Mutating an antibody Fv against a bacterial zinc transporter

Histidine is the residue that stands out in this target, a bacterial zinc transporter or one domain of it. Its ring can stack against other side chains and can either donate or accept a hydrogen bond.

Target sequence: MTNHEHSHNHDHSHSHTHEHSHEHSHEQGQEMTLEQKLTTLLSHWIGHNDSHKDNYLSWAGKAKDAGLIDMASFLEQAGSLSQEVTQKLEEALKQVKG

Starting Fv: VH: EVQLQQPGPVLVKPGPSVKISCKASGFTFTDDEMHWVKQSHGKSLEWIGLVDPGSGFTYYNQQFKGKATLTVDTSSSTAYMDLNSLTSEDSAVYYCTRYDWSYGIFDVWGTGTTVTVSS VL: QIVLTQSPALMAASPGEKVTITCSVSSSLIVYLLHWYQQKSETSPKPWIYGTSYLISGVPVRFSGSGSGTSYSLTISSMEAEDAATYYCQQSLKRPYTFGGGTKLEIK

Modelled complex:
Amino acid sequence: MTNHEHSHNHDHSHSHTHEHSHEHSHEQGQEMTLEQKLTTLLSHWIGHNDSHKDNYLSWAGKAKDAGLIDMASFLEQAGSLSQEVTQKLEEALKQVKG
Amino acid sequence: EVQLQQPGPVLVKPGPSVKISCKASGFTFTDDEMHWVKQSHGKSLEWIGLVDPGSGFTYYNQQFKGKATLTVDTSSSTAYMDLNSLTSEDSAVYYCTRYDWSYGIFDVWGTGTTVTVSS
Amino acid sequence: QIVLTQSPALMAASPGEKVTITCSVSSSLIVYLLHWYQQKSETSPKPWIYGTSYLISGVPVRFSGSGSGTSYSLTISSMEAEDAATYYCQQSLKRPYTFGGGTKLEIK
Repeated sequence: MTNHEHSHNHDHSHSHTHEHSHEHSHEQGQEMTLEQKLTTLLSHWIGHNDSHKDNYLSWAGKAKDAGLIDMASFLEQAGSLSQEVTQKLEEALKQVKG
Repeated sequence: EVQLQQPGPVLVKPGPSVKISCKASGFTFTDDEMHWVKQSHGKSLEWIGLVDPGSGFTYYNQQFKGKATLTVDTSSSTAYMDLNSLTSEDSAVYYCTRYDWSYGIFDVWGTGTTVTVSS
Repeated sequence: QIVLTQSPALMAASPGEKVTITCSVSSSLIVYLLHWYQQKSETSPKPWIYGTSYLISGVPVRFSGSGSGTSYSLTISSMEAEDAATYYCQQSLKRPYTFGGGTKLEIK
């Protein structure tokens, strides 16, 4: 069963939903546009997701060495699926013109 | 007040290891990634890697794999970097720094720890 | 990895002069993923400009940033003594994250 993720925004009226927002913009009222925010999040998500993929594959190897063959197979599948997720995020990032 | 406190300068001999602490205060430690940066000769900045205290995941710059080990102790809000097999090339200032996902920047920097490896 | 090359490595400016520091990037960046830091002697770096052109809170309005693709710059419209520091560009497009070699700016 997949838990819902940490996404719950609809209108672009507040900081993203991941936690509290760190405020860095100059007092002249500049806010990050949606395109800018998505760009920084996509870059972060790609890197974060690759870390998850690497962990799944590393532990799949350890599980296989320990004779836990079915567990290893599911971890390998999780790694493969994570790579597909990264590819989609990279494609989304390529759409950003700036 | 958001702070990342590191120990002061350390002088070590080549060969052994050193472990540098980074004590976080003023924010929820598990909400943000902790990254580490090496500054050689007061100039070059090199990204070492990260640890995500919320998940325990790590990612290393390939240049530092096998050299640095990044860990956290969430009960004390402290990140650690262990540098092994020290040589004179490891002499540098080492910073921990908080990565702000939404801006894509290193928004808070530790006080820095100068490591001097001298025979 | 993405290489950032800053120019000049060292410069000096008198109060009131316009200063421009450049950051050349080995492959095209997205403007939102190029950032600048200020570092004064014996202190930690501080975020200064994010997303090429957005000033961090507290940064004087005499600072500005611009650029696209492989060429970015930081500009001080009128140099002040407190601006003497080393400035670094940094990219967050792809790991490993990388920094420029720095531009040390001195006051004359």

Every binding verdict here, like every structure, comes from prediction rather than measurement. Numbering runs sequentially along each chain, not by an antibody scheme. Each trial mutates the template, meaning the best design so far. The first template is the starting Fv, which has no reliable placement on the target.

Trial 1. The pair heavy-chain Y103L and light-chain Y32N is predicted to underperform the template. CDR-H3 and CDR-L1 each give up an aromatic ring, for a branched hydrocarbon and a short amide respectively. Neither design settles convincingly on the target, so the drop cannot be traced to a contact.

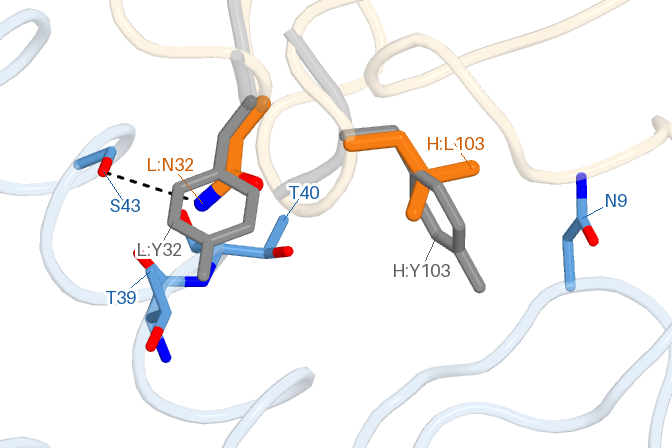
Light-chain Y32N and heavy-chain Y103L near target Thr39, Thr40 and Ser43, with the old binder laid onto the new pose, old side chains gray, new ones orange and target residues blue. Dashes in these pictures mark polar contacts in a single prediction; only those that persist from model to model count as bonds in the text.

Trial 2. Predicted binding after heavy-chain Y59N and light-chain Y32R is weaker. Two tyrosines go again, for an amide in CDR-H2 and a long, positively charged side chain in CDR-L1. Losing flat packing surface may be the cost, but the complex is too uncertain to say.

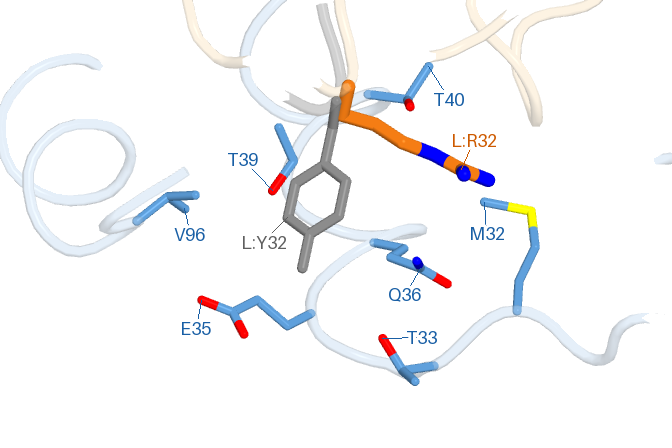
Light-chain Y32R with target Glu35, Gln36, Thr39 and Val96.

Trial 3. With heavy-chain D100S and S102N, modelled binding weakens. CDR-H3 loses a negative charge and gains an amide, staying small and polar at both positions. The Fv still finds no definite seat, leaving no contacts to interpret.

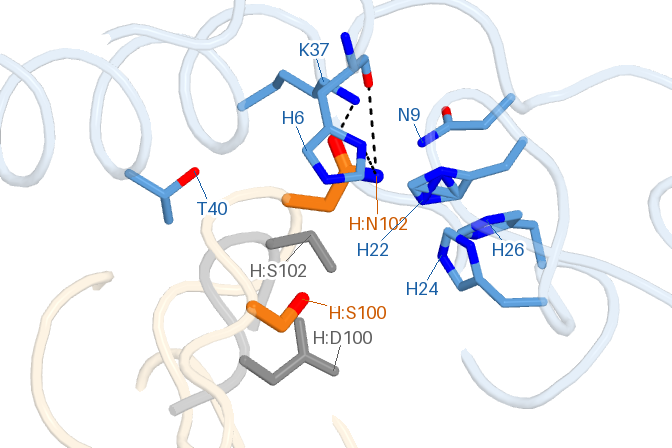
Heavy-chain D100S and S102N with target His22, His24, Lys37 and Thr40.

Trial 4. In models of the complex, the variant with light-chain G51D and I56V binds less favorably than the template. In CDR-L2, a flexible glycine becomes an acid and an isoleucine loses a methyl group. With the docking unresolved, neither can be singled out.

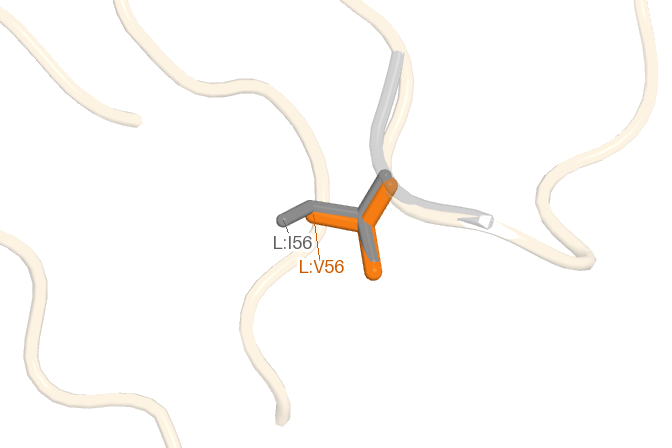
Light-chain I56V, with the old binder laid onto the new pose and no target residue close enough to draw.

Trial 5. Light-chain L33R and Y50R together are expected to fall short of the template. Arginines replace a CDR-L1 leucine and a framework tyrosine, trading packing surface for charges that are costly to bury. That is only a possible cause, since neither design has a dependable orientation.

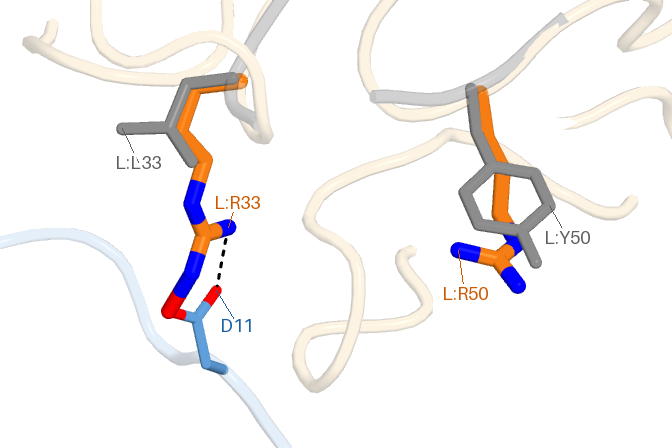
Light-chain L33R and Y50R with target Asp11, the old binder laid onto the new pose.

Trial 6. After heavy-chain D31H and light-chain S57N, computed binding is weaker. An acid in CDR-H1 becomes an imidazole, and a hydroxyl in CDR-L2 becomes an amide. The interface remains undefined and offers no explanation, and the starting Fv is still the template.

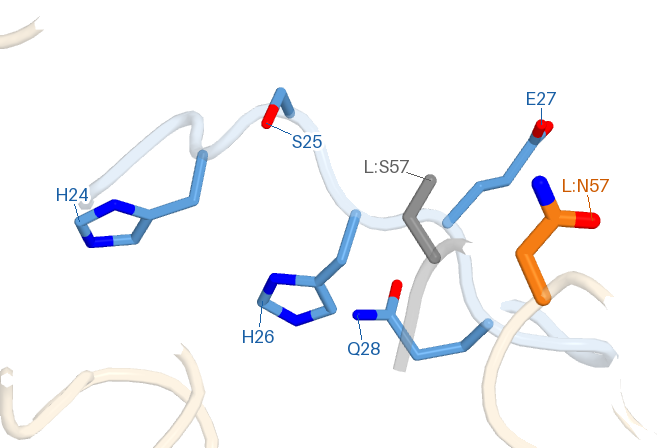
Light-chain S57N beside the target stretch from His24 to Gln28.

Trial 7. With heavy-chain F57L and light-chain V31K, predicted binding improves, and the Fv now takes up a credible position. Heavy-chain Leu57 in CDR-H2 rests against target His52 and Asn55, while light-chain Lys31 in CDR-L1 lies against the target's last residue, Gly98. Leucine may fit that helical surface better than a rigid ring, and lysine has more reach than valine, but their contributions cannot be separated. Both are carried forward.

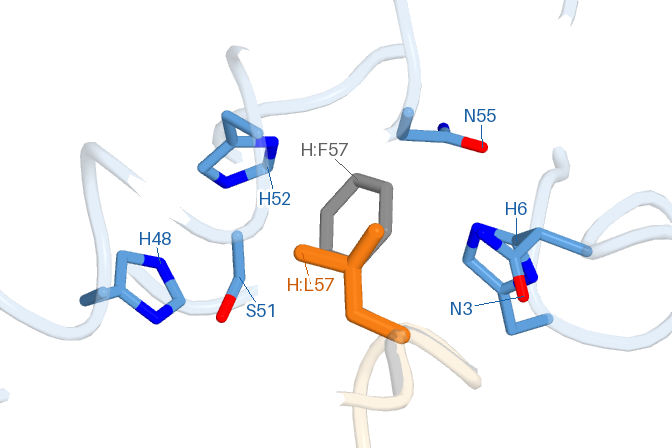
Heavy-chain F57L with target His48, Ser51, His52 and Asn55, the old binder laid onto the new pose.

Trial 8. Modelled with the target, the light-chain I30F and L33F variant binds far less favorably than the template. In the template's CDR-L1, light-chain Ile30 nestles among target Thr39, Leu93 and Val96, and light-chain Leu33 covers target Thr39, Thr40 and Ser43. With two phenylalanines, the Fv can no longer be placed reliably. Both positions stay hydrophobic, so bulk or shape at one or both is the likely problem.

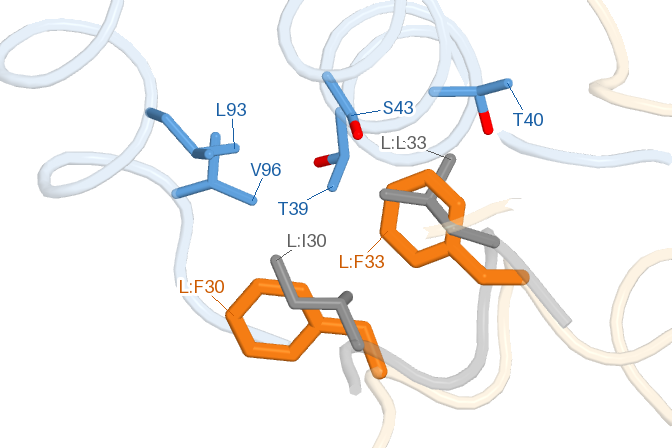
Light-chain I30F and L33F with target Thr39, Thr40, Ser43, Leu93 and Val96.

Trial 9. The pair heavy-chain D52Y and W101Y is predicted to outperform the template. Heavy-chain Asp52 in CDR-H2 only grazes target His48, whereas the tyrosine packs against it, plausibly because a ring offers histidine a broader face. In CDR-H3, heavy-chain Tyr101 keeps the tryptophan's contacts with target Leu41 and His44 but lets go of His20. Elsewhere, heavy-chain Glu33 gains a hydrogen bond to target His44, and heavy-chain Tyr59 leaves target Ser51. Both mutations join the template.

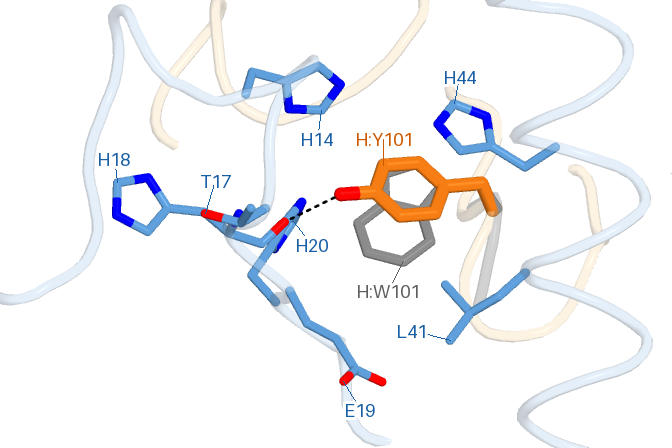
Heavy-chain W101Y with target His20, Leu41 and His44.

Trial 10. Predicted binding after heavy-chain E33K and I105S is much weaker, and the docking becomes uncertain. Lysine reverses the charge of the CDR-H1 glutamate that hydrogen-bonds to target His44. Serine removes the CDR-H3 hydrocarbon that leans on target His24. Either change could be responsible, since each disturbs a histidine contact.

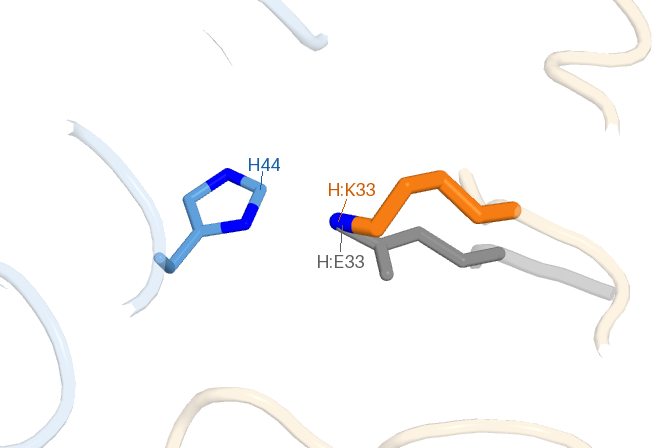
Heavy-chain E33K with target His44, the variant laid onto the earlier design's pose.

Trial 11. With heavy-chain Y52N and light-chain Y32N, modelled binding weakens sharply. In the template, heavy-chain Tyr52 lies against target His48, while light-chain Tyr32 hydrogen-bonds to target Glu35 and spreads over Glu35, Gln36, Thr39, Val96 and Gly98. The variant has no trustworthy pose. Asparagine can still hydrogen-bond, but probably lacks the reach and area to stand in for one or both rings.

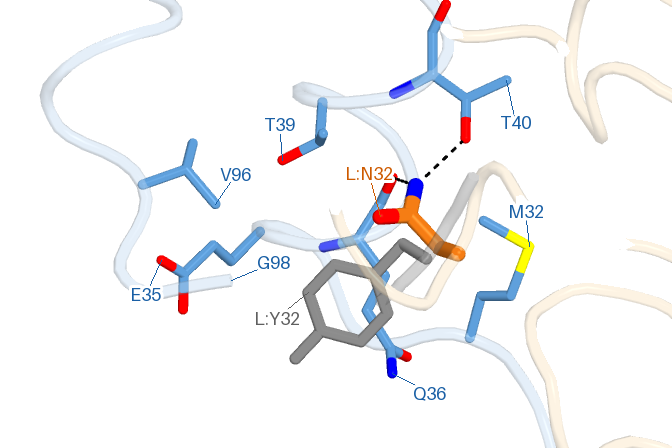
Light-chain Y32N with target Glu35, Gln36, Thr39, Val96 and Gly98.

Trial 12. In the computed complex, the variant with heavy-chain S55D and light-chain K94R binds more favorably than the template. Neither original residue touches the target consistently. Now heavy-chain Asp55 in CDR-H2 hydrogen-bonds to target His48, light-chain Arg94 in CDR-L3 forms a salt bridge with target Glu90, and heavy-chain Leu57 extends its packing to target Ser51. A carboxylate is a natural partner for histidine. Arginine keeps lysine's charge, so its bridge presumably reflects length and geometry. Both mutations are kept.

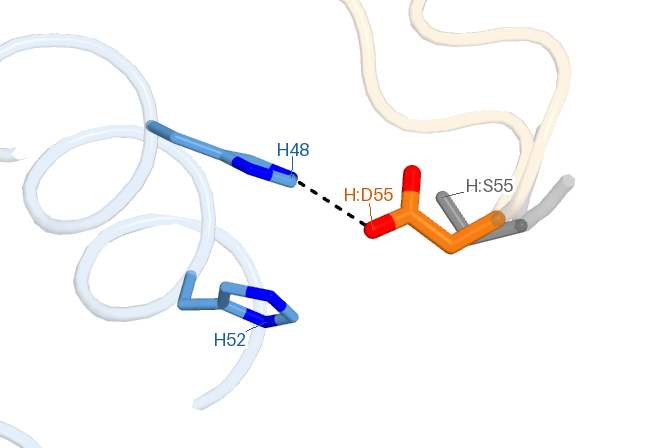
Heavy-chain S55D with target His48 and His52.

Trial 13. Heavy-chain Y99R and S102I together are expected to surpass the template. In CDR-H3, the arginine hydrogen-bonds to target Ser43, where the tyrosine has no lasting contact. The isoleucine gives up serine's hydrogen bond to the backbone of target His20, keeps the main-chain bond to target Thr40, and meets target Met32, a suitably hydrophobic partner. The pose shifts, bringing heavy-chain Glu33 and Tyr52 against target His44 and letting the backbone of heavy-chain Thr58 bond to target Ser51, while heavy-chain Asp32 and Arg98 release target His22. A closer fit to the helix seems to outweigh those losses, and this variant becomes the template.

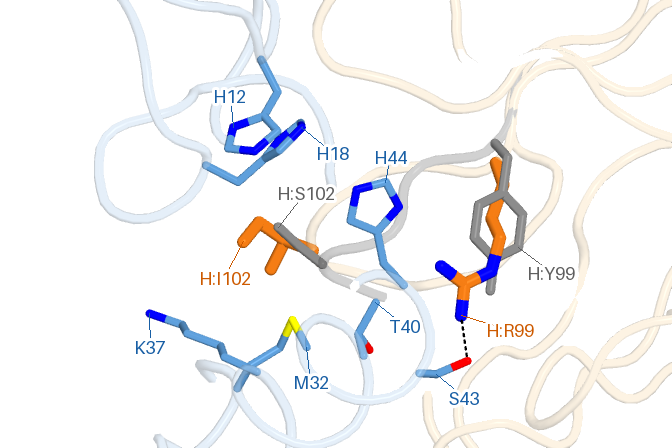
Heavy-chain Y99R and S102I with target Met32, Thr40, Ser43 and His44, the old binder laid onto the new pose.

Trial 14. After heavy-chain Y103E and light-chain Y32N, computed binding is weaker. Heavy-chain Tyr103 hydrogen-bonds to the backbone of target His24 and packs against His24 and Met32, whereas glutamate merely brushes target Met32 and Thr40. Light-chain Asn32 stays on target Gln36 and Thr39 and bonds to the Gln36 backbone, but misses Glu35, Val96 and Gly98. As the Fv moves, heavy-chain Ile102 leaves target Met32, heavy-chain Asp107 loses its bond to target His24, and light-chain Lys31 leaves target Gly98. The lost ring packing probably matters, though either mutation could dominate.

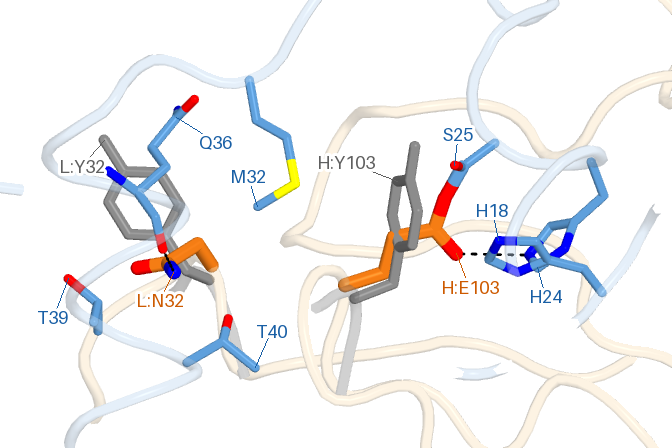
Light-chain Y32N and heavy-chain Y103E with target His24, Met32, Gln36 and Thr39.

Trial 15. With heavy-chain Y103E and light-chain I56A, predicted binding weakens greatly. The glutamate again fails to hold target His24 and only skims His22, Met32 and Thr40, while the alanine gives up a marginal contact with target Ser25. The pose changes, adding a backbone bond from heavy-chain Tyr101 to target Thr40 and packing of light-chain Leu33 against target Ser43. However, heavy-chain Asp107 loses target His24, light-chain Ile30 loses target Thr39, and the salt bridge from light-chain Arg94 to target Glu90 breaks. An acid looks a poor substitute for a ring lying against histidine and methionine.

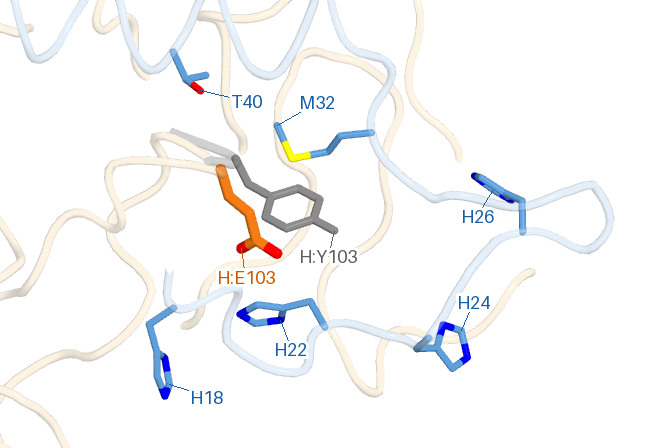
Heavy-chain Y103E with target His22, His24, Met32 and Thr40.

Trial 16. In models of the complex, the variant with heavy-chain Y101P and light-chain I56A binds about as favorably as the template. Proline exchanges the tyrosine's contact with target Leu41 for packing against His44 and a backbone hydrogen bond to Thr40, apparently an even trade. The alanine again has no stable partner. In the shifted pose, light-chain Leu33 gains target Ser43 and light-chain Ile30 loses target Thr39. Since light-chain I56A is tolerated here, heavy-chain Y103E is the likelier cause of the previous drop. The template is unchanged.

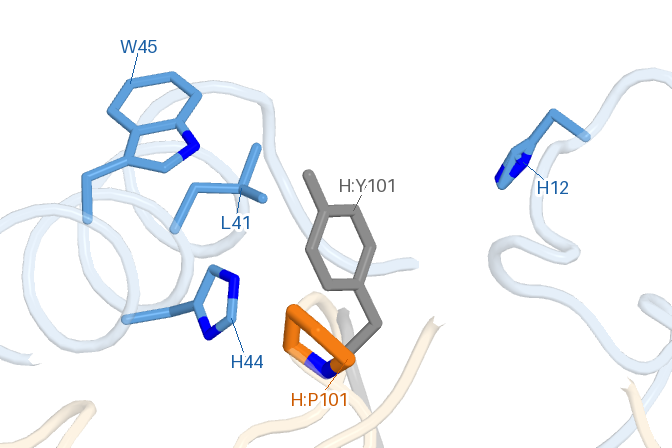
Heavy-chain Y101P with target Leu41, His44 and Trp45.

Trial 17. The pair heavy-chain T58A and Y101P is predicted to roughly match the template. The proline makes the same exchange of target Leu41 for Thr40 and His44. In CDR-H2, threonine's backbone bond to target Ser51 fades to a glancing contact with alanine. The pose shifts and heavy-chain Asp107 loses its bond to target His24, suggesting that this loss alone does not explain the drops in trials 14 and 15. Neither mutation is kept.

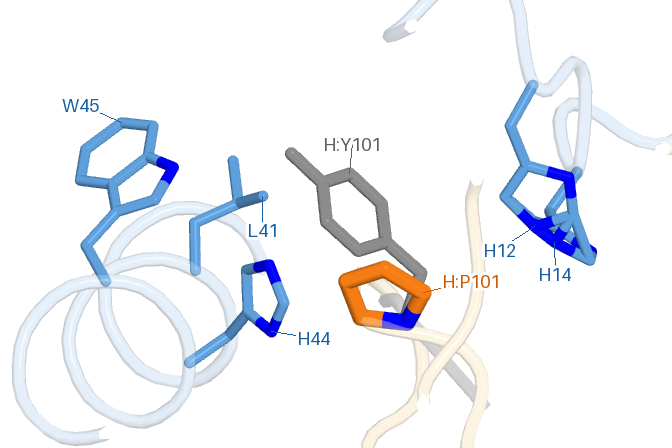
Heavy-chain Y101P with target His12, His14, Leu41, His44 and Trp45.

The best design is the one from trial 13, carrying heavy-chain D52Y, S55D, F57L, Y99R, W101Y and S102I with light-chain V31K and K94R. It is predicted to bind far better than the starting Fv, with moderate confidence in the modelled interface.

Final Fv: VH: EVQLQQPGPVLVKPGPSVKISCKASGFTFTDDEMHWVKQSHGKSLEWIGLVYPGDGLTYYNQQFKGKATLTVDTSSSTAYMDLNSLTSEDSAVYYCTRRDYIYGIFDVWGTGTTVTVSS VL: QIVLTQSPALMAASPGEKVTITCSVSSSLIKYLLHWYQQKSETSPKPWIYGTSYLISGVPVRFSGSGSGTSYSLTISSMEAEDAATYYCQQSLRRPYTFGGGTKLEIK

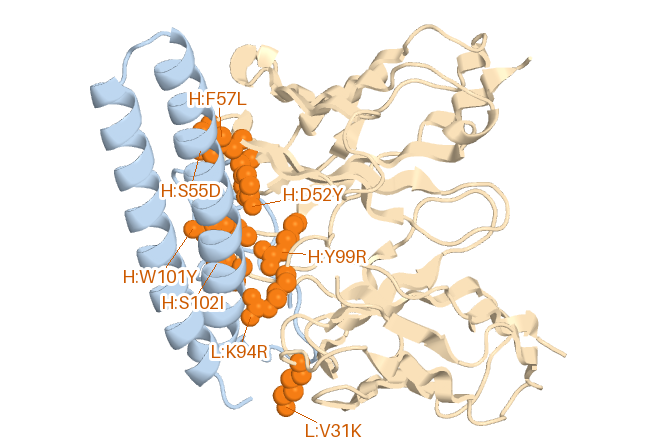
The whole final complex, with the target pale blue, the binder pale orange and the side chains that differ from the start as orange spheres.

The predictions favor a binder that follows the target helix from Glu35 to Asn55 and meets its histidines with rings and carboxylates. Heavy-chain Tyr52 covers target His44 and His48, heavy-chain Glu33 bonds to target His44, and heavy-chain Asp55 bonds to target His48 and His52, with heavy-chain Leu57 packing alongside. Arginine's reach suits heavy-chain position 99, facing target Ser43, and light-chain position 94, facing target Glu90.

Around target His24 and Met32, the models favor a tyrosine at heavy-chain position 103 with a hydrophobic neighbor at 102. Around target Thr39 and the C-terminus, they favor a tyrosine at light-chain position 32, a lysine at 31 and aliphatic side chains at 30 and 33. Heavy-chain positions 58 and 101 and light-chain position 56 appear more forgiving.

Because the mutations come in pairs, these preferences remain inferences. Within that limit, the predictions argue against putting aromatic rings at light-chain positions 30 and 33 together, reversing the charge of heavy-chain Glu33 while trimming heavy-chain Ile105, and replacing heavy-chain Tyr52, heavy-chain Tyr103 or light-chain Tyr32 with a smaller polar or acidic side chain.